# A minibinder against ribosomal silencing factor RsfS

The target was ribosomal silencing factor RsfS from Cyanobacteriota.

Target sequence: MLDQTQIQYTTNSPSTVGTSPDETRPLALTIAQAAEDRKGDNIVLLRVSEVCYLADYFVIVTGFSNVQVRAISAEIADQVEEQWQRLPLRVEGQSDASWVVMDYGDVIVHILKPQEREFYNLEAFWGHAERINFSTAPRG

Starting binder: MTEQERRYAEGKARFRALMQGLQAIDPVIRRLAEAAAGRGDHARERALKLLLWLVYRDTFRGMIAVREAVQ

In silico complex, binder last:
Amino acid sequence: MLDQTQIQYTTNSPSTVGTSPDETRPLALTIAQAAEDRKGDNIVLLRVSEVCYLADYFVIVTGFSNVQVRAISAEIADQVEEQWQRLPLRVEGQSDASWVVMDYGDVIVHILKPQEREFYNLEAFWGHAERINFSTAPRG
Amino acid sequence: MTEQERRYAEGKARFRALMQGLQAIDPVIRRLAEAAAGRGDHARERALKLLLWLVYRDTFRGMIAVREAVQ
């Protein structure tokens, strides 16, 4: 079990089984980058594996219009399929696009318009989860 | 307070209550799923994870519908 000594954060050896947070983190980062490529706002990565059984990571991003929310969702799907050869297991909310959820199993992606993000306030319910830094990239 | 504002506030309170319930159930489902996995019963493990996902999804779908109805 690679890196099992960091039990609070990671649990394992060379990511062979796909349940380790270390193995899942690169996927979550790919998703965050794809969202940024489509001008997704306020991209937050939460490592929820210790506090939520549902997934290892949540990626939460704002799109300012229904069109942008759909574009972010499509870009994520395209980049993950291209780089990881994975399709989402489930996608919800695409037709209305005020809120879209993409379920990759290990990672759950939430793409919300600002009003929906404030209304649901998902980050508060997972406020004790570790936030992973993204978008400290040199462009900003 | 208008009827519309009251419905909106009630919708938010209902969503928060459902999310609090989900967070309370989550560790219980995790414990059951991990026990099933420890016994090699991966079908039950997957079913429990799917159940939790369905509750999570339906919470958000229900709140979107409530929000649209009061907006």
């Amino acid at each position: 079990m690679l890196d099992q000594t960091q039990i609070q954060y990671t649990t394992n050896s060379p990511s062979t089984v796909g349940t380790s947070p270390d193995e899942t983190r690169p996927l979550a980062l790919t998703i965050a980058q794809a969202a940024e490529d489509r001008k997704g706002d306020n991209i937050v990565l939460l490592r929820v594996s210790e506090v939520c059984y549902l997934a290892d990571y949540f990626v939460i991003v704002t799109g300012f219009s229904n069109v942008q929310v759909r574009a972010i969702s499509a870009e994520i799907a395209d980049q993950v399929e291209e780089q990881w050869q994975r399709l989402p297991l489930r996608v919800e909310g695409q037709s209305d696009a005020s809120w879209v959820v993409m379920d990759y199993g290990d990672v759950i992606v939430h793409i919300l318009k600002p009003q929906e993000r404030e209304f649901y306030n998902l980050e508060a319910f997972w406020g004790h989860a570790e936030r992973i830094n993204f978008s400290t990239a040199p462009r900003g | 307070m208008t009827e519309q504002e009251r419905r909106y506030a009630e919708g938010k309170a209902r969503f928060r209550a459902l999310m609090q319930g989900l967070q309370a159930i989550d560790p219980v489902i995790r414990r059951l799923a991990e026990a099933a996995a420890g016994r090699g019963d991966h079908a039950r493990e997957r079913a429990l994870k799917l159940l939790l996902w369905l509750v999570y999804r339906d919470t958000f779908r229900g709140m979107i519908a409530v929000r649209e109805a009061v907006q």

All structures and binding effects described here came from computation, not from experiment.

## The aromatic patch and the Tyr53 loop

The first variant, Y8F with I64Y, was predicted to bind worse than the starting design, which remained the template, the best design so far. Binder Tyr8 had rested against target Phe119, and binder Ile64 against target Trp99 and Tyr120. The variant could not be placed reliably, so crowding by the larger Tyr64 was only a possible explanation.

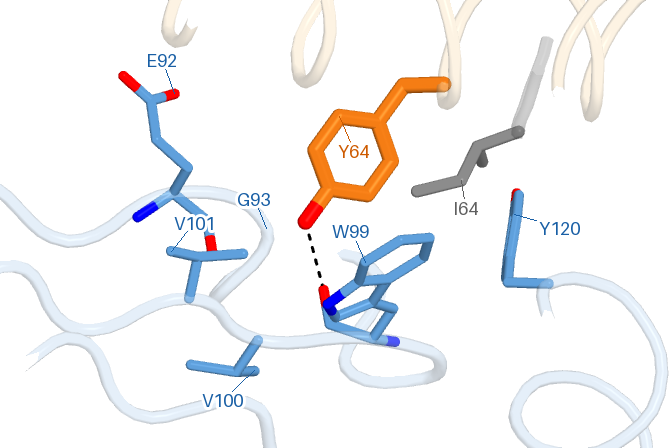
I64Y near target Trp99, Val101 and Tyr120, with the old side chain in gray, the new one in orange and target residues in blue. Each close-up shows one of several predicted models, with close polar atoms joined by dashes; the text follows the consensus of the predictions, so the two can differ.

R16Y with K49E was predicted to be deleterious and was dropped. Binder Arg16 had lain against target Phe125, and binder Lys49 against target Tyr53 and Leu54. Long cationic side chains suit aromatic faces, an advantage the replacements may have lost, although their own contacts were uncertain.

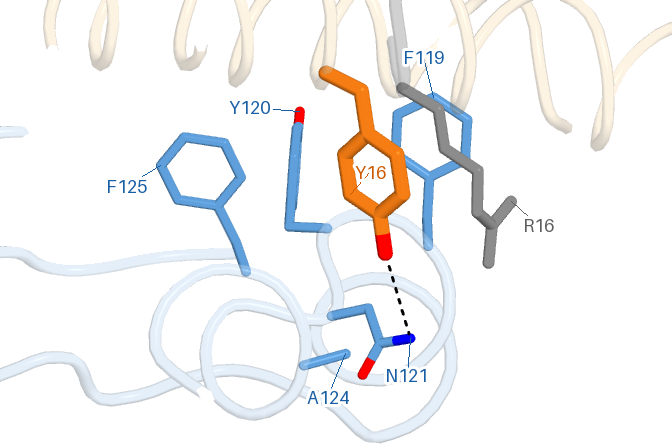
R16Y beside target Phe119, Tyr120 and Phe125.

D26N and Y56R together were also predicted to bind worse. In the template, which was retained, Asp26 hydrogen-bonded to the backbone of target Tyr53, while binder Tyr56 bonded to target His110 amid Leu54, Phe58 and Trp126. No dependable arrangement emerged, but a charged arginine would plausibly suit those largely nonpolar surroundings poorly.

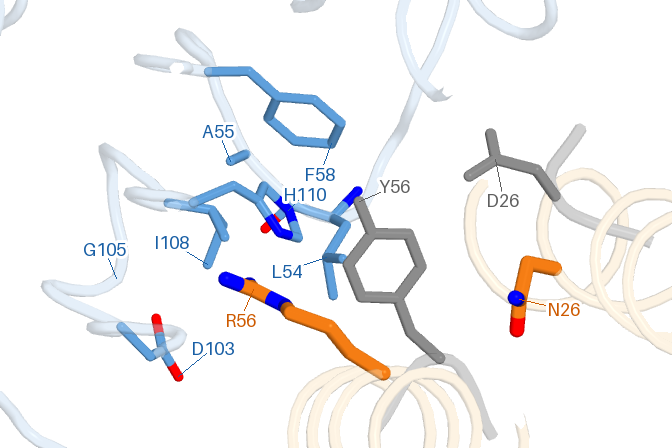
Y56R and D26N laid onto the template's pose, with target Leu54, Phe58 and His110.

F15V with F60L was predicted to be strongly beneficial and became the template. Binder Phe15 had contacted target Tyr120 and Phe125, whereas Val15 met Phe119 and Tyr120. Binder Leu60 kept target Trp99 but gave up His110 and Leu122.

Elsewhere, target Glu118 gained a hydrogen bond from binder Tyr8 and a salt bridge from Lys12, and binder Val66 reached target Phe119. Target Phe125 lost its contact with binder Arg16 and its backbone bond to Gln23. The smaller side chains may have let the helices settle differently, though neither substitution could be credited alone.

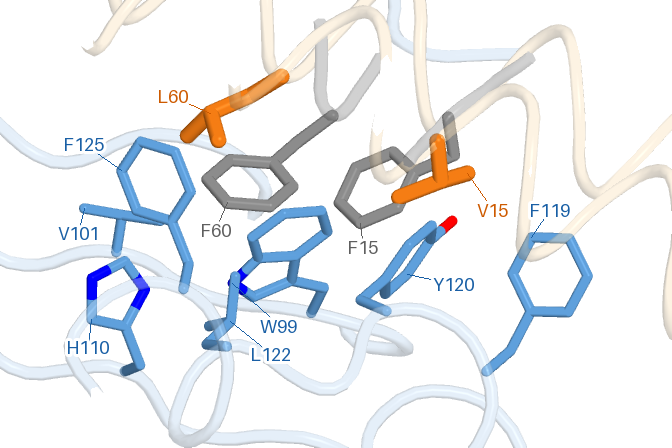
F60L and F15V among target Trp99, His110, Phe119, Tyr120 and Phe125.

## The second helix at Glu92 and Trp99

The pair R61F and I64E was predicted to bind far worse than the new template and was discarded. Binder Arg61 had formed a salt bridge with target Glu92, and binder Ile64 had touched target Trp99. The variant's position was unresolved, but losing a cation and adding a carboxylate near an acidic residue probably disfavored it.

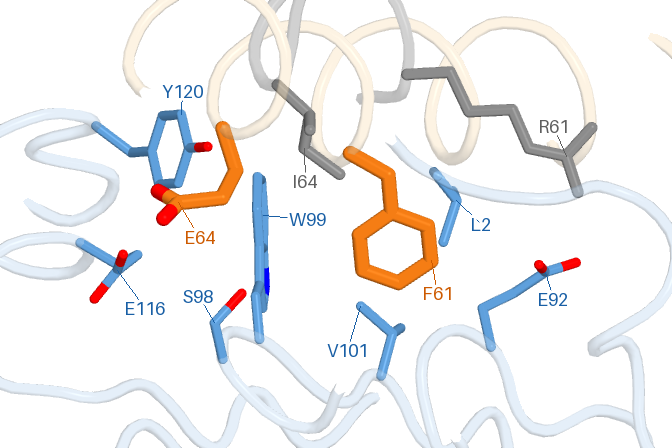
R61F and I64E laid onto the template's pose, near target Glu92, Trp99 and Tyr120.

D58Y with I64F, predicted to be strongly deleterious, was also set aside. Binder Asp58 had no lasting target contact, so suspicion fell on replacing Ile64 with a ring beside target Trp99. That echoed I64Y, but without a trustworthy model Tyr58 could not be excluded as the cause.

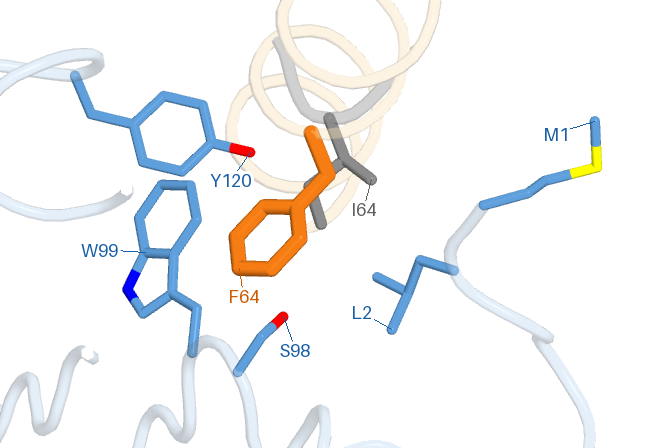
I64F superimposed on the template's pose, beside target Ser98, Trp99 and Tyr120.

L52F with R61Y was predicted to bind much worse, leaving the template unchanged. Binder Leu52 had fitted against target Tyr53 and Leu54, where phenylalanine may have been too bulky, and tyrosine could not reproduce the salt bridge from binder Arg61 to target Glu92. The new contacts remained undetermined.

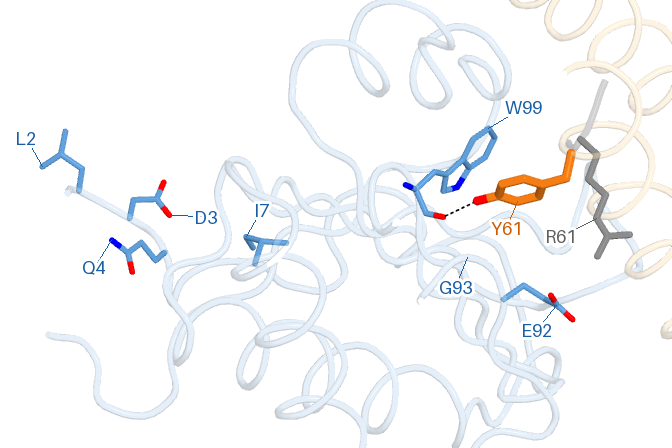
R61Y near target Glu92, Gly93 and Trp99.

## The flanks at Tyr53 and Glu118

I29N with E45D was predicted to be strongly deleterious and was not kept. Binder Ile29 and Glu45 had only grazed target Tyr53, and the variant had no reliable placement, so contacts did not explain the large effect. Asparagine and aspartate both favor helices less than the residues they replaced, which may have contributed.

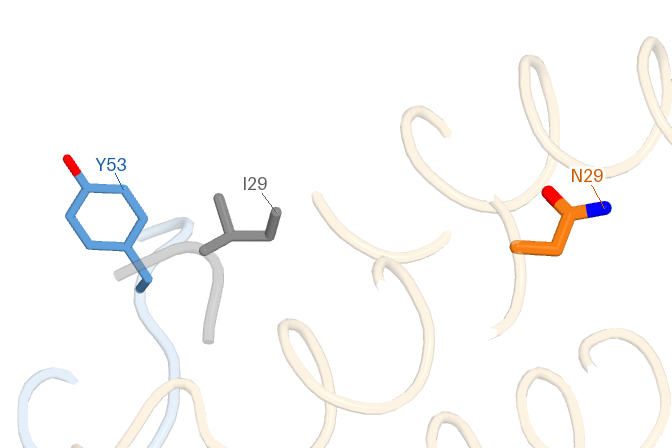
I29N laid onto the template's pose, beside target Tyr53.

A variant carrying K12R and R61T was predicted to bind far worse and was dropped. Binder Lys12 and Arg61 had formed salt bridges with target Glu118 and Glu92, respectively. Arginine preserved the charge at position 12, making the loss at 61 the likelier cause, although the bound geometry was uncertain.

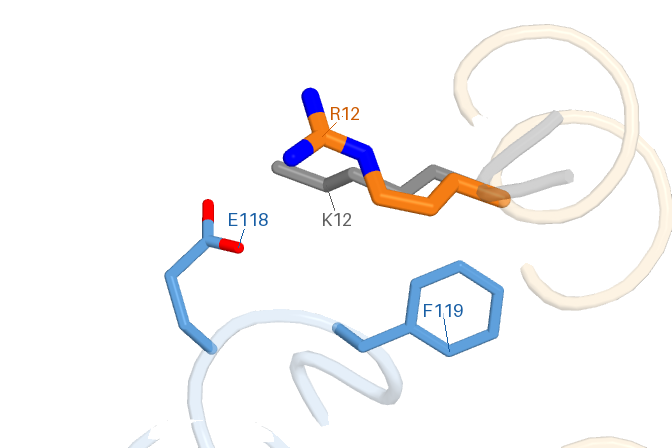
K12R superimposed on the template's pose, with target Glu118 and Phe119.

K49M with the reversion L60F was predicted to be strongly deleterious, and the template stood. Binder Met49 kept target Tyr53 but exchanged Leu54 for Tyr9, while binder Phe60 reached target His110 as well as Trp99. Hydrogen bonds disappeared between binder Arg30 and the target backbone at Ser49 and Cys52, and between binder Tyr56 and target His110. The added packing apparently did not repay those losses.

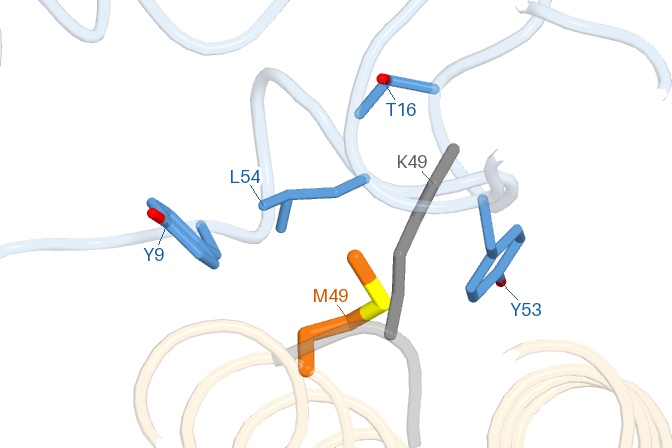
K49M among target Tyr9, Tyr53 and Leu54.

R30I with M63V was predicted to bind much worse and was rejected. Isoleucine could not supply the hydrogen bonds from binder Arg30 to the target backbone, and valine had less reach than binder Met63, which had touched target Trp99 and Tyr120. Either loss could have mattered, and no clear binding mode emerged to distinguish them.

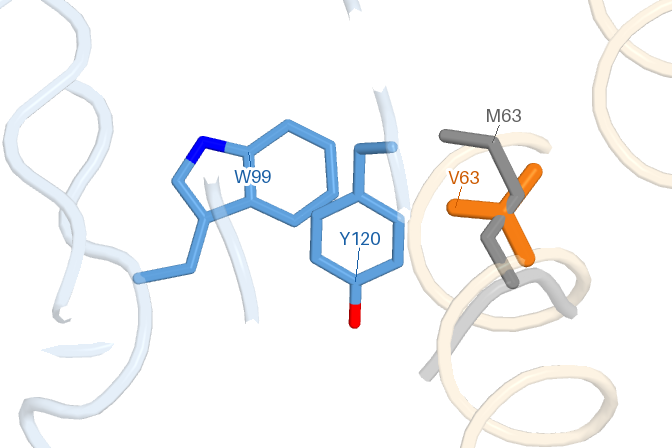
M63V beside target Trp99 and Tyr120.

The reversion V15F, combined with R30Y, was predicted to be strongly deleterious and was not carried forward. It restored bulk where binder Val15 met target Phe119 and Tyr120, and again removed the arginine that held the backbone of target Ser49 and Cys52. Both were plausible costs in a variant that could not be positioned with certainty.

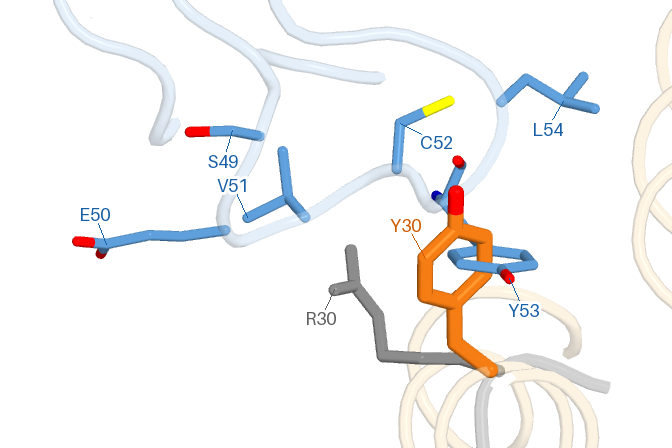
R30Y laid onto the template's pose, near target Ser49, Cys52 and Tyr53.

## The center, from Leu54 to Trp99

Y56T with L60K was predicted to bind far worse and was discarded. Binder Tyr56 had contacted target Leu54 and hydrogen-bonded to His110, a span probably too long for threonine. Lysine introduced a charge where binder Leu60 had met target Trp99, but neither new side chain could be located reliably.

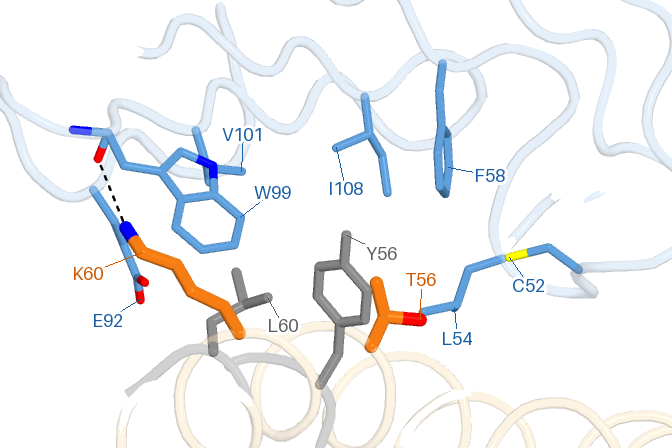
Y56T and L60K among target Leu54, Phe58, Trp99 and Val101.

L22A with L60N was predicted to bind better and became the template. Neither leucine nor alanine at binder position 22 held a steady target contact, and Asn60 lay against target Trp99 as leucine had. The differences arose elsewhere: binder Arg16 and Gln23 recovered their interactions with target Phe125, binder Trp53 traded packing for a hydrogen bond with target Asp103, and binder Tyr56 lost its bond to target His110. The benefit may therefore have come from a small repositioning.

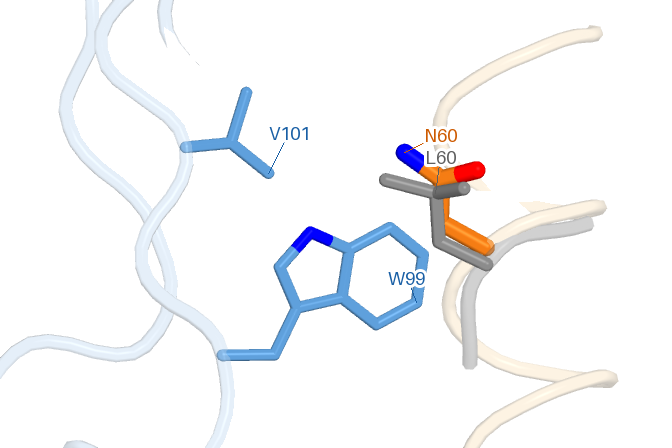
L60N beside target Trp99 and Val101.

A22F with L50E was predicted to be beneficial, and both substitutions entered the template. Binder Phe22 reached target Leu54 and Trp126, which alanine had not, and binder Glu50 formed a salt bridge with target Arg90, which leucine had merely brushed. Binder Ile29 settled against target Tyr53, and binder Trp53 exchanged its hydrogen bond for packing with target Val101 and Asp103, while binder Tyr56 left target Cys52. Filling a nonpolar gap and pairing a charge could each have helped.

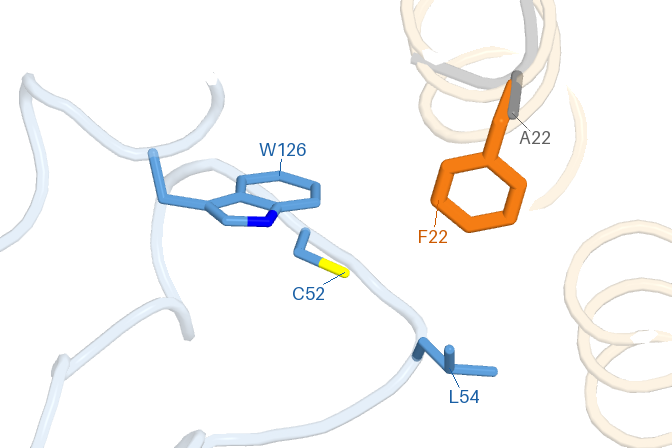
A22F among target Cys52, Leu54 and Trp126.

## The Trp99 surface and the polar margins

N60I with I64T was predicted to be neutral, so the template was retained. Binder Ile60 added target Val101 to the existing Trp99 contact, whereas binder Thr64 only skimmed target Trp99 and Tyr120. A small gain may have offset the looser packing at position 64.

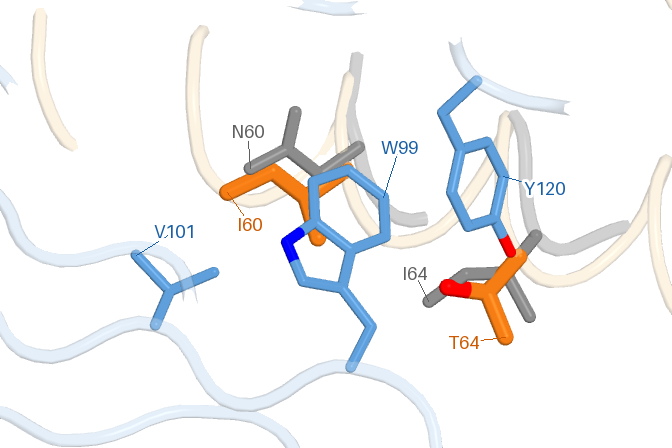
N60I and I64T near target Trp99, Val101 and Tyr120.

K49R with R57M was predicted to bind worse and was dropped. Binder Arg49 hydrogen-bonded to the backbone of target Tyr53 and Leu54 but lost lysine's packing against Leu54. Binder Met57 still touched target Glu92, now without a complementary charge. Those losses may have outweighed the new bonds.

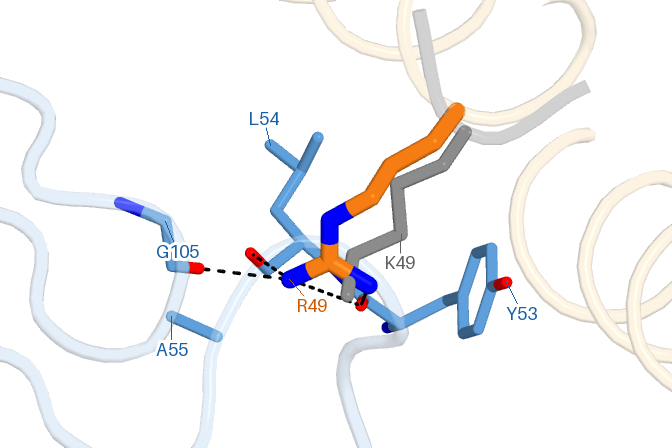
K49R beside target Tyr53, Leu54 and Gly105.

The predicted effect of R16K with N60I was neutral, and neither was adopted. Binder Lys16 lay against target Phe125 as arginine had, and binder Ile60 again reached target Val101 alongside Trp99. Even a new hydrogen bond from binder Lys12 to the backbone of target Glu118 brought no evident advantage.

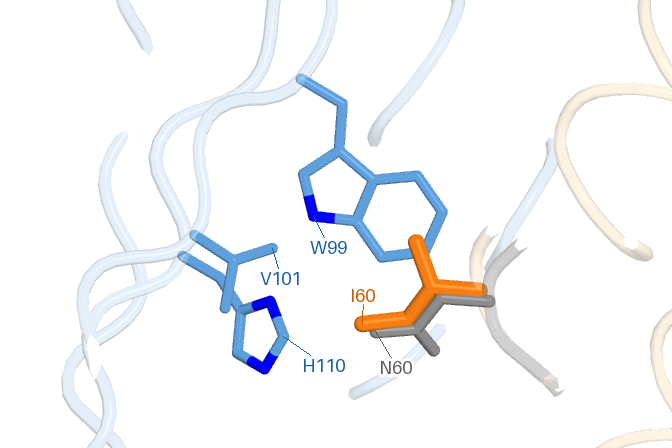
N60I among target Trp99, Val101 and His110.

N60I with R67Y was likewise predicted to be neutral, leaving the template in place. Binder Tyr67 preserved arginine's hydrogen bond to target Gln115 and its contacts with Glu116, Phe119 and Tyr120, but not the Glu116 salt bridge. Binder Ile60 touched only target Trp99, and binder Tyr56 gained target Phe58. The salt bridge thus seemed dispensable in this setting.

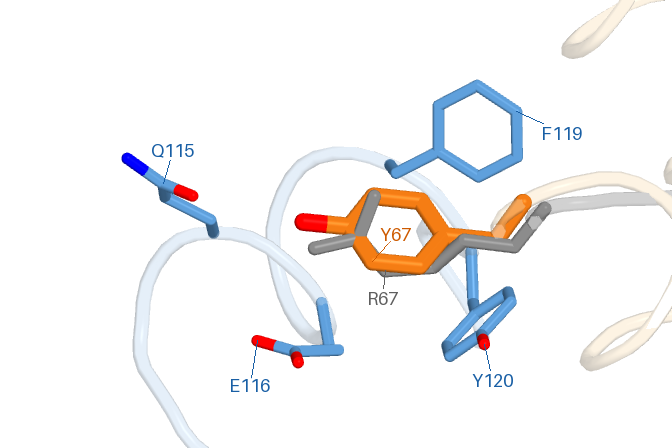
R67Y beside target Gln115, Glu116, Phe119 and Tyr120.

## The interface as a whole

The best design carried F15V, L22F, L50E and F60N relative to the start and was predicted to bind far better, with a confidently modelled interface.

Final binder: MTEQERRYAEGKARVRALMQGFQAIDPVIRRLAEAAAGRGDHARERALKELLWLVYRDTNRGMIAVREAVQ

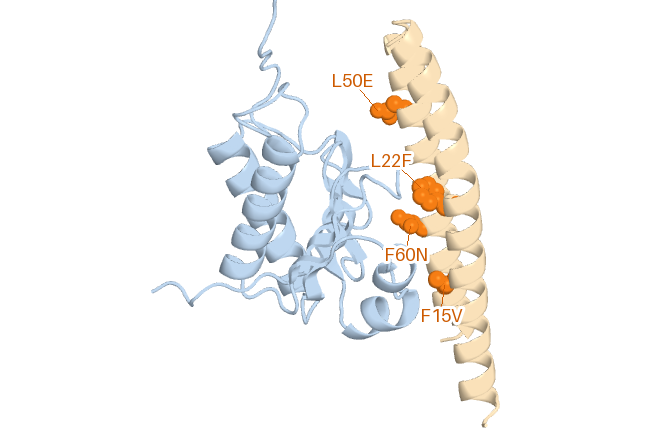
The final complex, with the target in pale blue, the binder in pale orange and side chains that differ from the start as orange spheres.

The predictions favored a binder that covered the target's nonpolar side chains with groups of suitable size. Binder Phe22, Leu52, Trp53 and Tyr56 gathered around target Leu54, a compact Val15 met target Phe119 and Tyr120, and binder Met63 and Ile64 covered target Trp99. Binder position 60 accepted asparagine, isoleucine or leucine, whereas designs with phenylalanine there fared worse.

Around this packing, the predictions favored hydrogen bonds from binder Asp26 and Arg30 to the backbone of the target's Tyr53 loop, with binder Lys49 alongside. They also favored complementary charges, with binder Lys12 facing target Glu118, Glu50 facing target Arg90, and Arg57 and Arg61 facing target Glu92.

Because substitutions came in pairs, each positional preference remained an inference. Within that limit, the predictions argued against aromatic bulk at binder positions 15, 60 and 64, and against replacing Arg30, Lys49, Tyr56 or Arg61.